# Nanobody swaps against a bacterial replication initiation protein

The target is a replication initiation protein from Bacteria; the sequence shown may be one domain of it.

Target sequence: MPPVLRRRAIDALLQGLCFHYDSLANRVQCSITTLAIECGLATESAAGKLSITRATRALTFLSELGLITYQTEYDPLIGCYIPTDITFTLALFCRSRCV

Starting nanobody sequence: QVQLVESGGGLVQAGGSLRLSCAASGSILSSYAVGWYRQAPGKQRELVAAISPLGHIIYADSVKGRFTLSRDNAKNTVYLQMNSLKPEDTAVYYCNVDSRRQYWGQGTQVTVSS

In silico complex, binder last:
């Protein structure tokens, strides 16, 4: 993913994560596919399937930076991961205005 | 338990229109993306269209301009308006909710005759 496209994907994903964040549960209440569609990160693959690879790469990047933690489960019927538990770290809270 | 009920399929001549409905139990459609997929005999299931809770929509290139996806949160129902139907649109159409798990309806047959 080119660096310019990665920055745009990260910005959009952070906005989507903040929108769906439930502070009482410390959890994002949506699937990665929902985030991808809302953030403009979902595409149609050549095989006619929904591709959310840009969204999953952006989530991995945020996790590697220590800004979020998350778990996902693979759904073999669809062939994609869905988030089961996404939390914001203190570092993200200090840099973000999700509130 | 999420239950999805598709309706609105049938036989129609080329150039005609159909409106598919997907009604869900509970309020899950306001929280998760809802999609329509289709599967023709001998082919893999393919995306038709999907709508997010905020109303963002993605369409397959083959249906852009002909199909319109919409949602009625009060009725917990998603609609696929299919116009200018072609024989290649013939398939079983499935409603899908992409939540923590994938939920699928039983499917509704759409047959477009020439």
């Amino acid at each position: 993913m080119p660096p310019v496209l990665r920055r745009r994907a990260i910005d959009a994903l952070l906005q989507g994560l903040c929108f769906h964040y439930d502070s009482l549960a410390n959890r994002v209440q949506c699937s990665i596919t929902t985030l991808a569609i809302e953030c403009g990160l979902a595409t149609e693959s050549a095989a006619g399937k929904l591709s959310i690879t840009r969204a999953t790469r952006a989530l991995t990047f945020l996790s590697e930076l220590g800004l979020i933690t998350y778990q996902t489960e693979y759904d073999p019927l669809i062939g994609c991961y869905i988030p089961t538990d996404i939390t914001f770290t203190l570092a993200l809270f200090c840099r973000s205005r999700c509130v | 338990q999420v239950q999805l009920v598709e309706s609105g399929g049938g036989l129609v001549q080329a150039g005609g229109s159909l409106r598919l409905s997907c009604a869900a139990s509970g309020s899950i459609l306001s929280s998760y993306a809802v999609g329509w997929y289709r599967q023709a005999p001998g082919k893999q299931r393919e995306l038709v269209a999907a709508i997010s809770p905020l109303g963002h929509i993605i369409y397959a290139d083959s249906v852009k301009g002909r199909f319109t996806l919409s949602r009625d949160n009060a009725k917990n129902t998603v609609y696929l308006q299919m116009n200018s139907l072609k024989p290649e649109d013939t398939a079983v159409y499935y409603c899908n909710v992409d939540s923590r798990r994938q939920y699928w309806g039983q499917g509704t047959q759409v047959t477009v005759s020439s």

All poses and rankings below were computed by a model that scores predicted interfaces; none of it was measured, and whether any of these designs really binds is unknown.

1. The first mutant carried S52M, in the second binding loop (CDR2) of the nanobody; residues are counted straight along each chain. It ranked lower than the starting design, which stayed the current lead. The swap replaced a small polar side chain with a long, flexible, greasy one. Neither version could be placed reliably on the target, so no contact explains the drop.

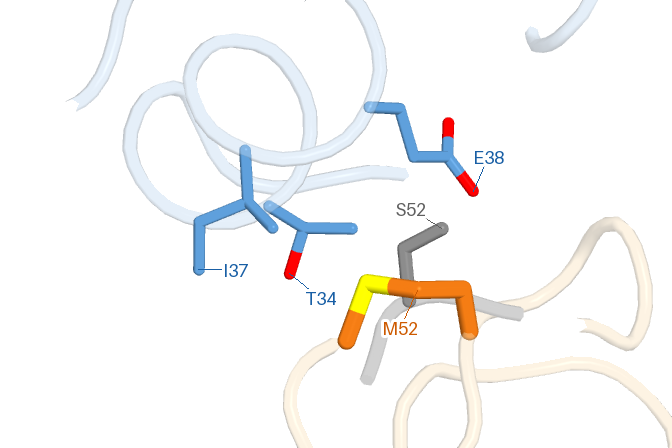
Close-up of S52M with target residues Thr34, Ile37 and Glu38; the old side chain is gray, the new one orange and the target blue. These views use one predicted model apiece and draw its polar contacts as dashes; the description keeps to bonds found in a majority of the models.

2. L54P, two positions along in the same CDR2 loop, was also predicted to diminish binding, and the lead was kept. Leucine is a flexible greasy residue, while proline is more compact and stiffens the backbone. That stiffness may have disturbed the loop, but with no dependable pose before or after, this is only a guess.

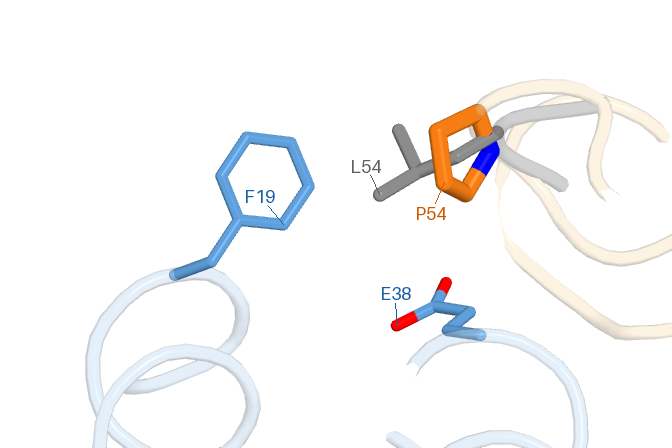
Close-up of L54P with target residues Phe19 and Glu38.

3. S52P put proline at the position first tried with methionine. Predicted affinity was again lower, so Ser52 remained in the lead. Proline is rigid and lacks serine's hydroxyl group, and either difference could matter in a binding loop. The model gave no trustworthy placement for either version, leaving the cause open.

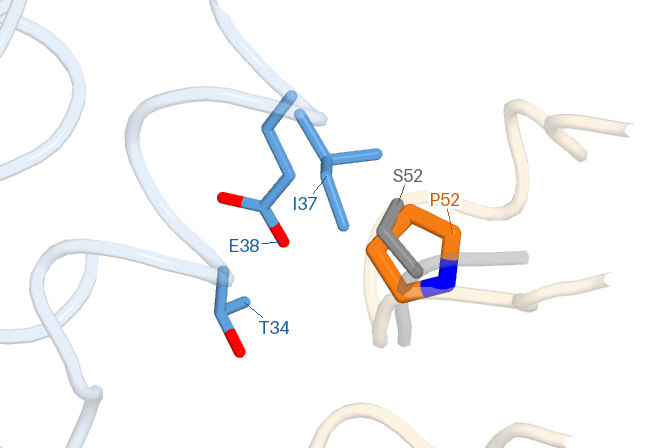
Close-up of S52P with target residues Thr34, Ile37 and Glu38.

4. L54N exchanged the greasy CDR2 leucine for a polar asparagine. Predicted affinity hardly moved, and the lead was unchanged. Losing a hydrophobic side chain often costs binding when that side chain is buried against a partner. Here the pose was uncertain with either residue, so the flat result does not show whether position 54 was touching the target at all.

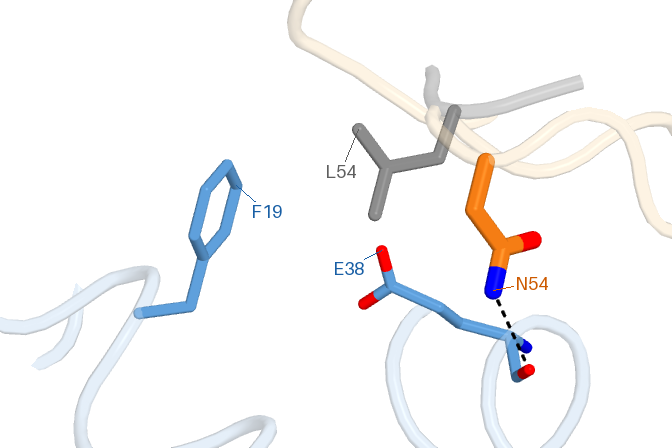
Close-up of L54N with target residues Phe19 and Glu38.

5. P53K replaced the proline between those two positions with lysine. The predicted effect was negative, and Pro53 stayed. The swap exchanged a compact, rigid residue for a long, flexible, positively charged one. That is a large change for a loop, but no reliable contact was available on either side of the comparison to show what went wrong.

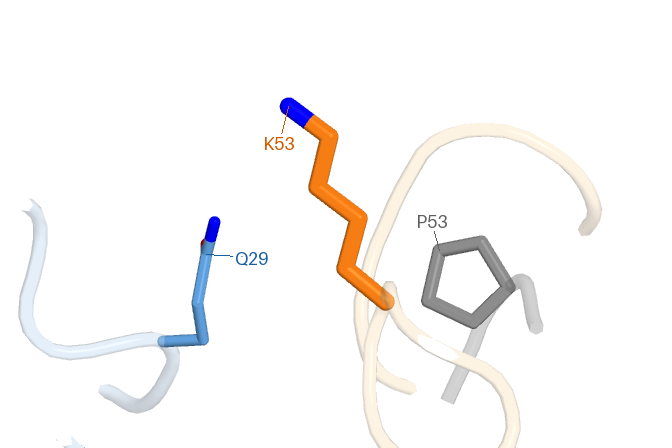
Close-up of P53K with target residue Gln29, the old binder laid onto the new pose.

6. The next mutant combined A33N, in the first binding loop (CDR1), with L54K in CDR2. Together they ranked lower than the current lead and were dropped. Both swaps replaced a nonpolar side chain with a polar one, and the lysine also brought a positive charge. The pair was tested only as a unit, so the loss cannot be assigned to either swap, and the uncertain poses offered no further help.

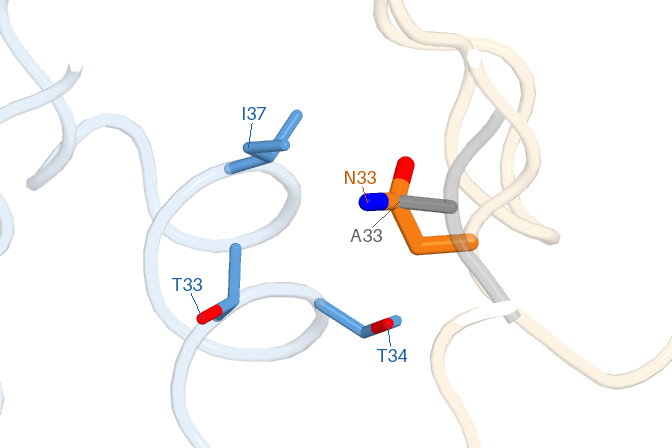
Close-up of A33N with target residues Thr33, Thr34 and Ile37.

7. S52A and H56A, both in CDR2, were made together. The double mutant ranked higher and became the current lead, carrying both alanines forward. The old serine and histidine had no dependable placement, whereas both alanines were modelled against the target's Ile37 and Glu38. Small nonpolar side chains may let the loop sit close to the helix holding these residues. Which alanine mattered more is unknown, because neither was tested alone.

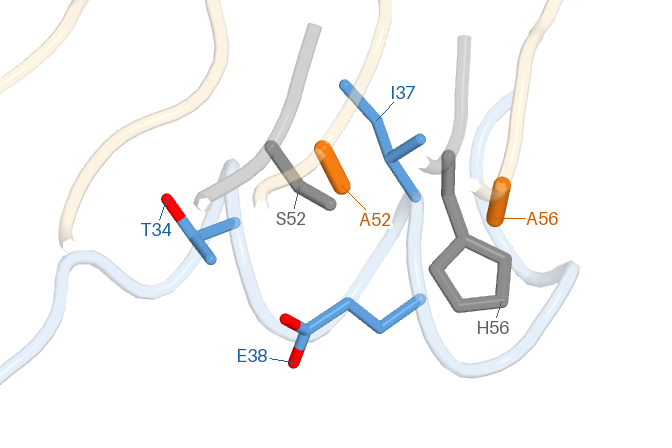
Close-up of S52A and H56A with target residues Thr34, Ile37 and Glu38.

8. I58T, near the end of CDR2, was tried on the new lead. Predicted affinity decreased sharply, and Ile58 was retained. In the lead, this isoleucine lay against Ala42, Thr43 and Leu50 of the target, a largely nonpolar surface. With threonine the reliable pose disappeared. Threonine is smaller and carries a polar hydroxyl, so it probably fills and shields that surface less well.

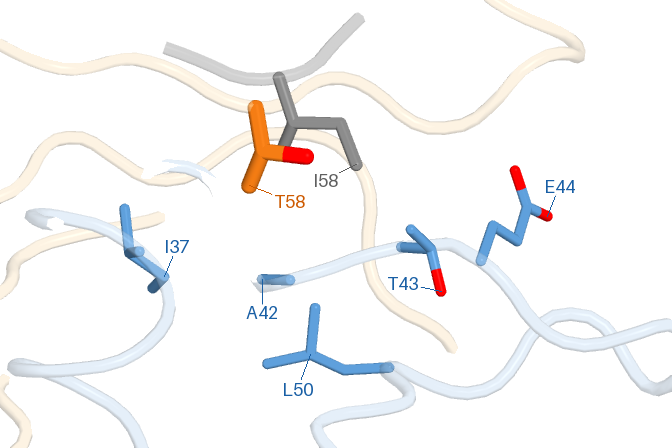
Close-up of I58T with target residues Ile37, Ala42, Thr43, Glu44 and Leu50.

9. Q102H, in the third binding loop (CDR3), was predicted to boost binding, and His102 joined the two alanines in the current lead. Gln102 had made no lasting contact. His102 formed a hydrogen bond to the target's Asp75 and also rested against Leu77. Histidine can be polar, aromatic and sometimes positively charged, which plausibly suits an acidic residue beside a greasy one. The gain came despite losses elsewhere: Arg45's backbone hydrogen bond to Lys49, and two hydrogen bonds from the binder's Asp98, one to Ser31 and one to Thr33.

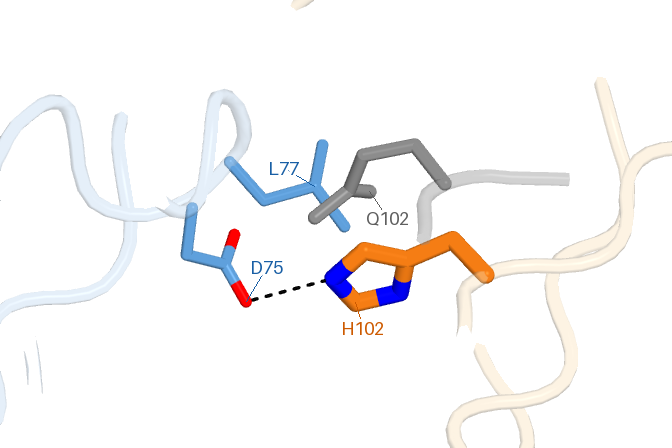
Close-up of Q102H with target residues Asp75 and Leu77.

10. A52K placed a lysine where the lead now had alanine. The mutant ranked far lower and was set aside. Ala52 had been touching Ile37 and Glu38 of the target, and with lysine no dependable pose remained. A positive charge near Glu38 might look attractive on paper, but lysine is much longer than alanine, and its bulk probably did not fit where the small residue had sat.

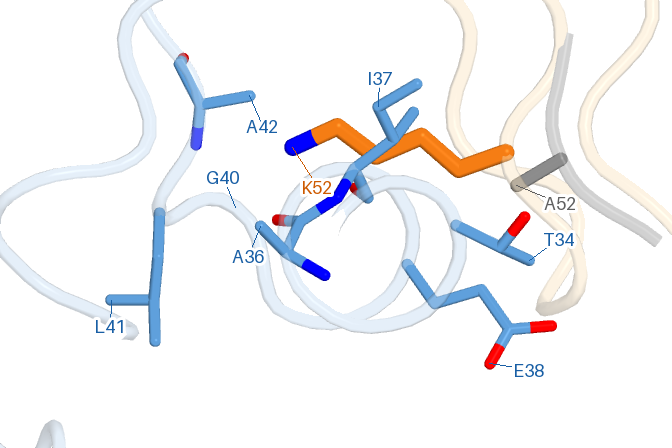
Close-up of A52K with target residues Thr34, Ala36, Ile37, Glu38, Gly40, Leu41 and Ala42, the variant laid onto the earlier design's pose.

11. P53N and I58T were combined in one CDR2 mutant. Predicted affinity was far lower, so the lead kept both original residues. Pro53 had been in contact with Thr34 and Glu38, and Ile58 with Ile37, Ala42, Thr43 and Leu50; the double mutant had no reliable pose. I58T alone had already caused a large drop in the previous lead, so it could account for this one. What P53N contributed cannot be told.

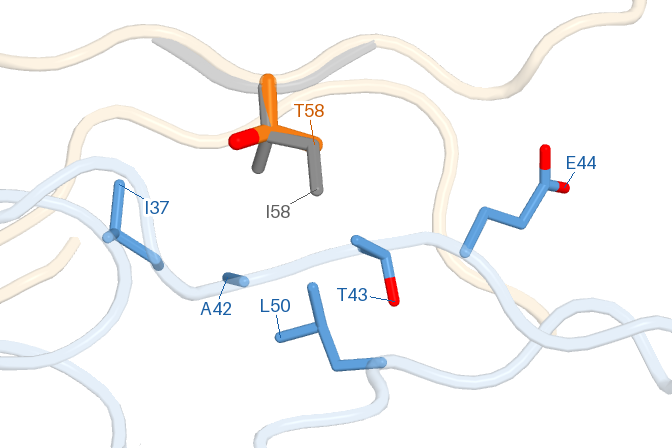
Close-up of I58T with target residues Ile37, Ala42, Thr43, Glu44 and Leu50, the variant laid onto the earlier design's pose.

12. L54F swapped one greasy CDR2 side chain for a larger, aromatic one. Its rank was about level with the lead, which did not change. Both residues lay against the target's Phe19 and Glu38, so the main contacts were preserved, probably because both side chains are hydrophobic. The binder's Asp98 also picked up a contact with Thr33, with no visible benefit to the ranking.

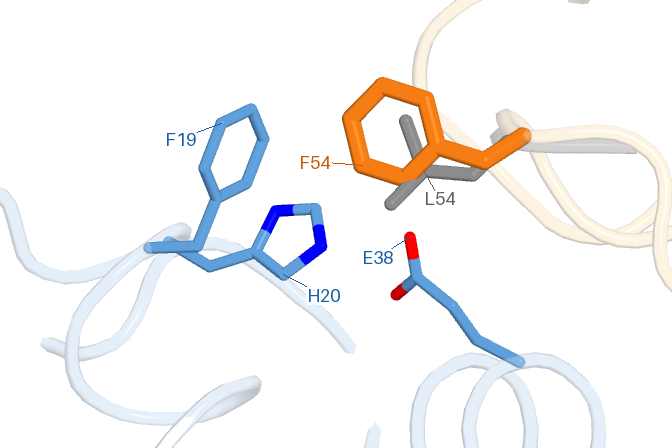
Close-up of L54F with target residues Phe19, His20 and Glu38.

13. I58L replaced isoleucine with leucine, a side chain of the same size but a different shape. Predicted affinity stayed about the same, and Ile58 was kept. Leu58 still touched Ala42 and Thr43 but no longer Ile37 or Leu50, while Asp98 gained a contact with Thr33. Unlike threonine, leucine is fully nonpolar, which may be why this position accepted it.

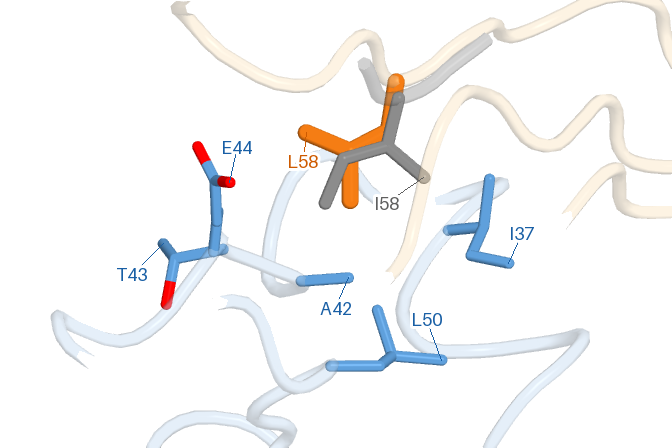
Close-up of I58L with target residues Ile37, Ala42, Thr43, Glu44 and Leu50.

14. N96L put a greasy side chain at the start of CDR3. The predicted effect was close to neutral, and the lead stayed as it was. Asn96 had only grazed the target's Leu77, whereas Leu96 settled firmly against it. Matching one hydrophobic residue with another is sensible chemistry, yet the added contact earned nothing in the ranking, and the contacts do not show why.

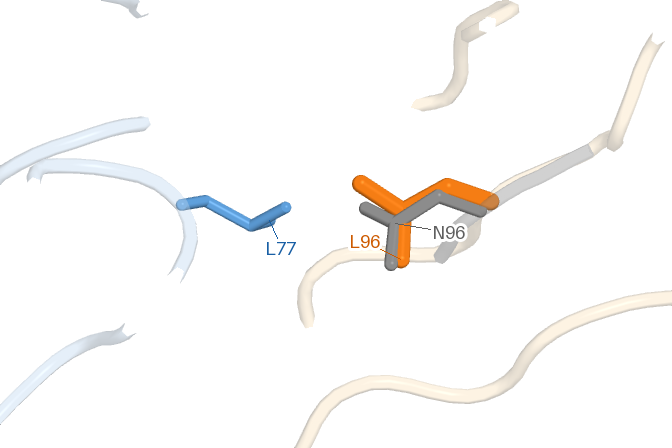
Close-up of N96L with target residue Leu77.

15. L54M returned to CDR2 with a longer, more flexible hydrophobic residue. It ranked level with the current lead and was not adopted. Met54 kept the contacts with Phe19 and Glu38, and its backbone gained a hydrogen bond to Glu38. Asp98 again came up against Thr33. As with phenylalanine, keeping a greasy side chain here seems to have preserved the interface without improving it.

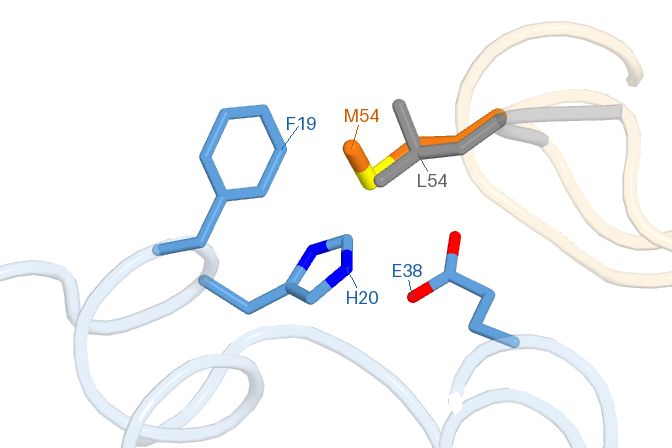
Close-up of L54M with target residues Phe19, His20 and Glu38.

16. A33V enlarged a small nonpolar residue in CDR1. Predicted affinity was far higher, and Val33 was carried forward in a new lead alongside Ala52, Ala56 and His102. Ala33 had reached only Thr34 on the target; Val33 touched Thr33, Thr34 and Ile37. The extra nonpolar surface probably filled space that alanine left open. His102 also gained a contact with Pro76, while Ala56 lost its contact with Glu38 and Asp98 its hydrogen bond to Ser31.

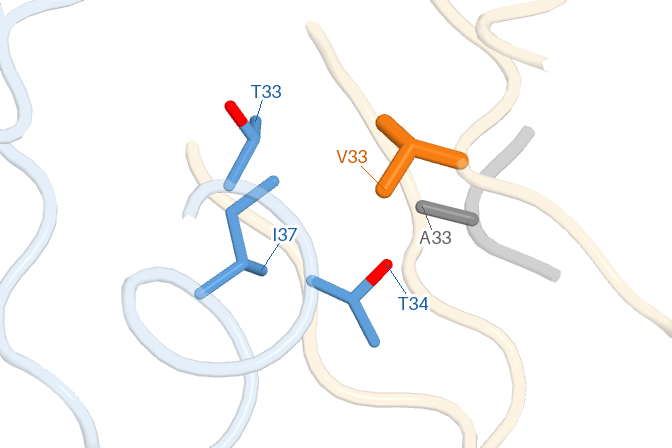
Close-up of A33V with target residues Thr33, Thr34 and Ile37.

17. D98E lengthened an acidic CDR3 side chain while keeping its negative charge. The mutant ranked far lower, so Asp98 stayed. Asp98 had sat near the target's Asp75, an unfavorable pairing of like charges. Glu98 instead formed hydrogen bonds to Ser31 and Thr33, but the neighbors suffered: Tyr37 lost Leu77, Arg100 lost its salt bridge with Asp85, and His102 lost its hydrogen bond to Asp75, touching Ile78 instead. The longer side chain may have pushed the loop out of a better arrangement.

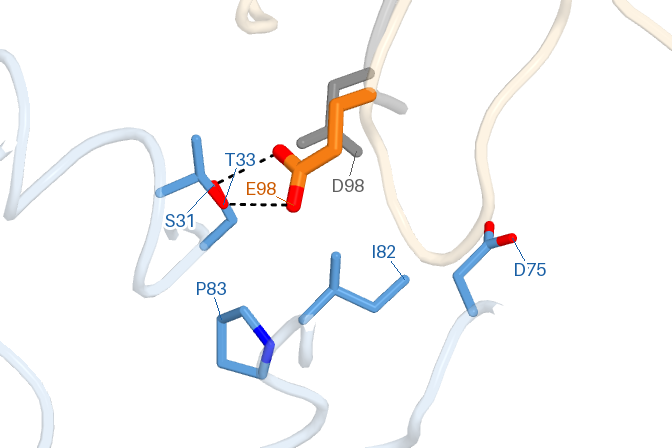
Close-up of D98E with target residues Ser31, Thr33, Asp75, Ile82 and Pro83.

18. R100L removed a positive charge from CDR3. Predicted affinity was essentially unchanged, and the lead kept its arginine. Arg100 had formed a salt bridge with the target's Asp85, while Leu100 made no lasting contact. Opposite charges do attract, but this pair seems to have added little to the predicted binding.

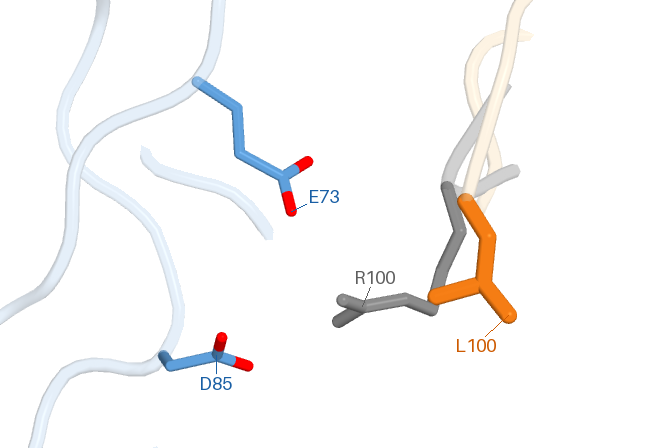
Close-up of R100L with target residues Glu73 and Asp85.

19. A56V added nonpolar bulk to CDR2. It ranked about equal to the lead, which again remained in place. Ala56 had touched Ile37; Val56 did so too and also reached Glu38. The modest increase in size was evidently tolerated, but the additional contact brought no predicted gain.

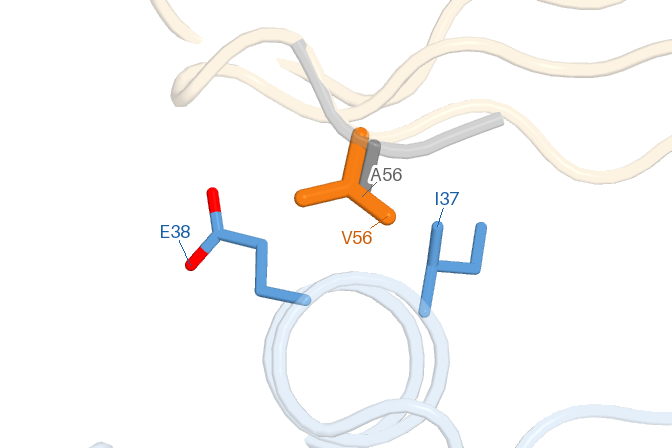
Close-up of A56V with target residues Ile37 and Glu38.

The overall best design was the A33V mutant, which combined S52A, H56A, Q102H and A33V and ranked far higher than the starting nanobody.

Final nanobody sequence: QVQLVESGGGLVQAGGSLRLSCAASGSILSSYVVGWYRQAPGKQRELVAAIAPLGAIIYADSVKGRFTLSRDNAKNTVYLQMNSLKPEDTAVYYCNVDSRRHYWGQGTQVTVSS

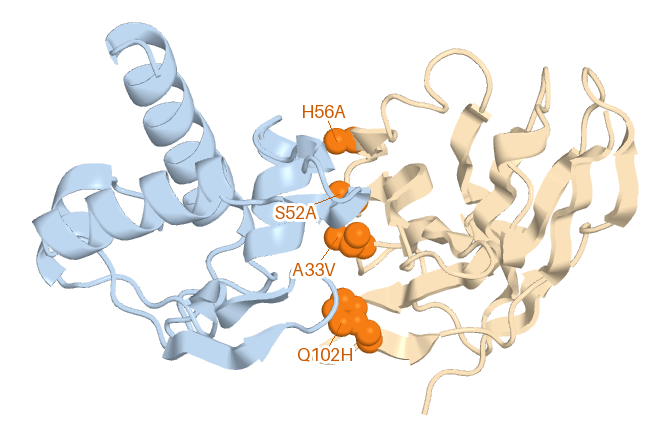
The whole final complex, with the target pale blue, the binder pale orange and the side chains that differ from the start shown as orange spheres.

**What this target wants from a binder**

The predictions favor a mostly nonpolar face built from CDR1 and CDR2, set against Thr33, Thr34, Ile37 and Leu50 of the target, with a polar contact from CDR3 at Asp75.

Position 58 needs a greasy side chain: isoleucine and leucine ranked alike, while threonine was costly alone and in a pair. Position 33 favors valine over alanine; asparagine was tried there only alongside another swap, in a lower-ranked pair. Position 52 seems to want something small. Alanine arrived there in a successful pair, lysine later undid the pose, and methionine and proline had ranked below serine in the starting design. At position 56, alanine came in with that same pair, and valine did equally well.

Position 54 accepts leucine, phenylalanine or methionine against Phe19 and Glu38. Asparagine also matched leucine there, but before a reliable pose existed, so the need for a greasy residue is not proven. Proline ranked lower. Proline is the safer choice at position 53, since lysine ranked lower, though asparagine was never tested alone.

In CDR3, histidine at 102 suits the pairing of Asp75 with Leu77. Aspartate at 98 is better kept than lengthened to glutamate, even though it lies near Asp75; no uncharged residue was tried there. Positions 96 and 100 look more forgiving, as leucine changed little at either.

The main things to avoid are a polar residue at 58, a long one at 52 and a longer acid at 98. A new contact is also no guarantee of a better rank: several swaps gained one and moved nothing.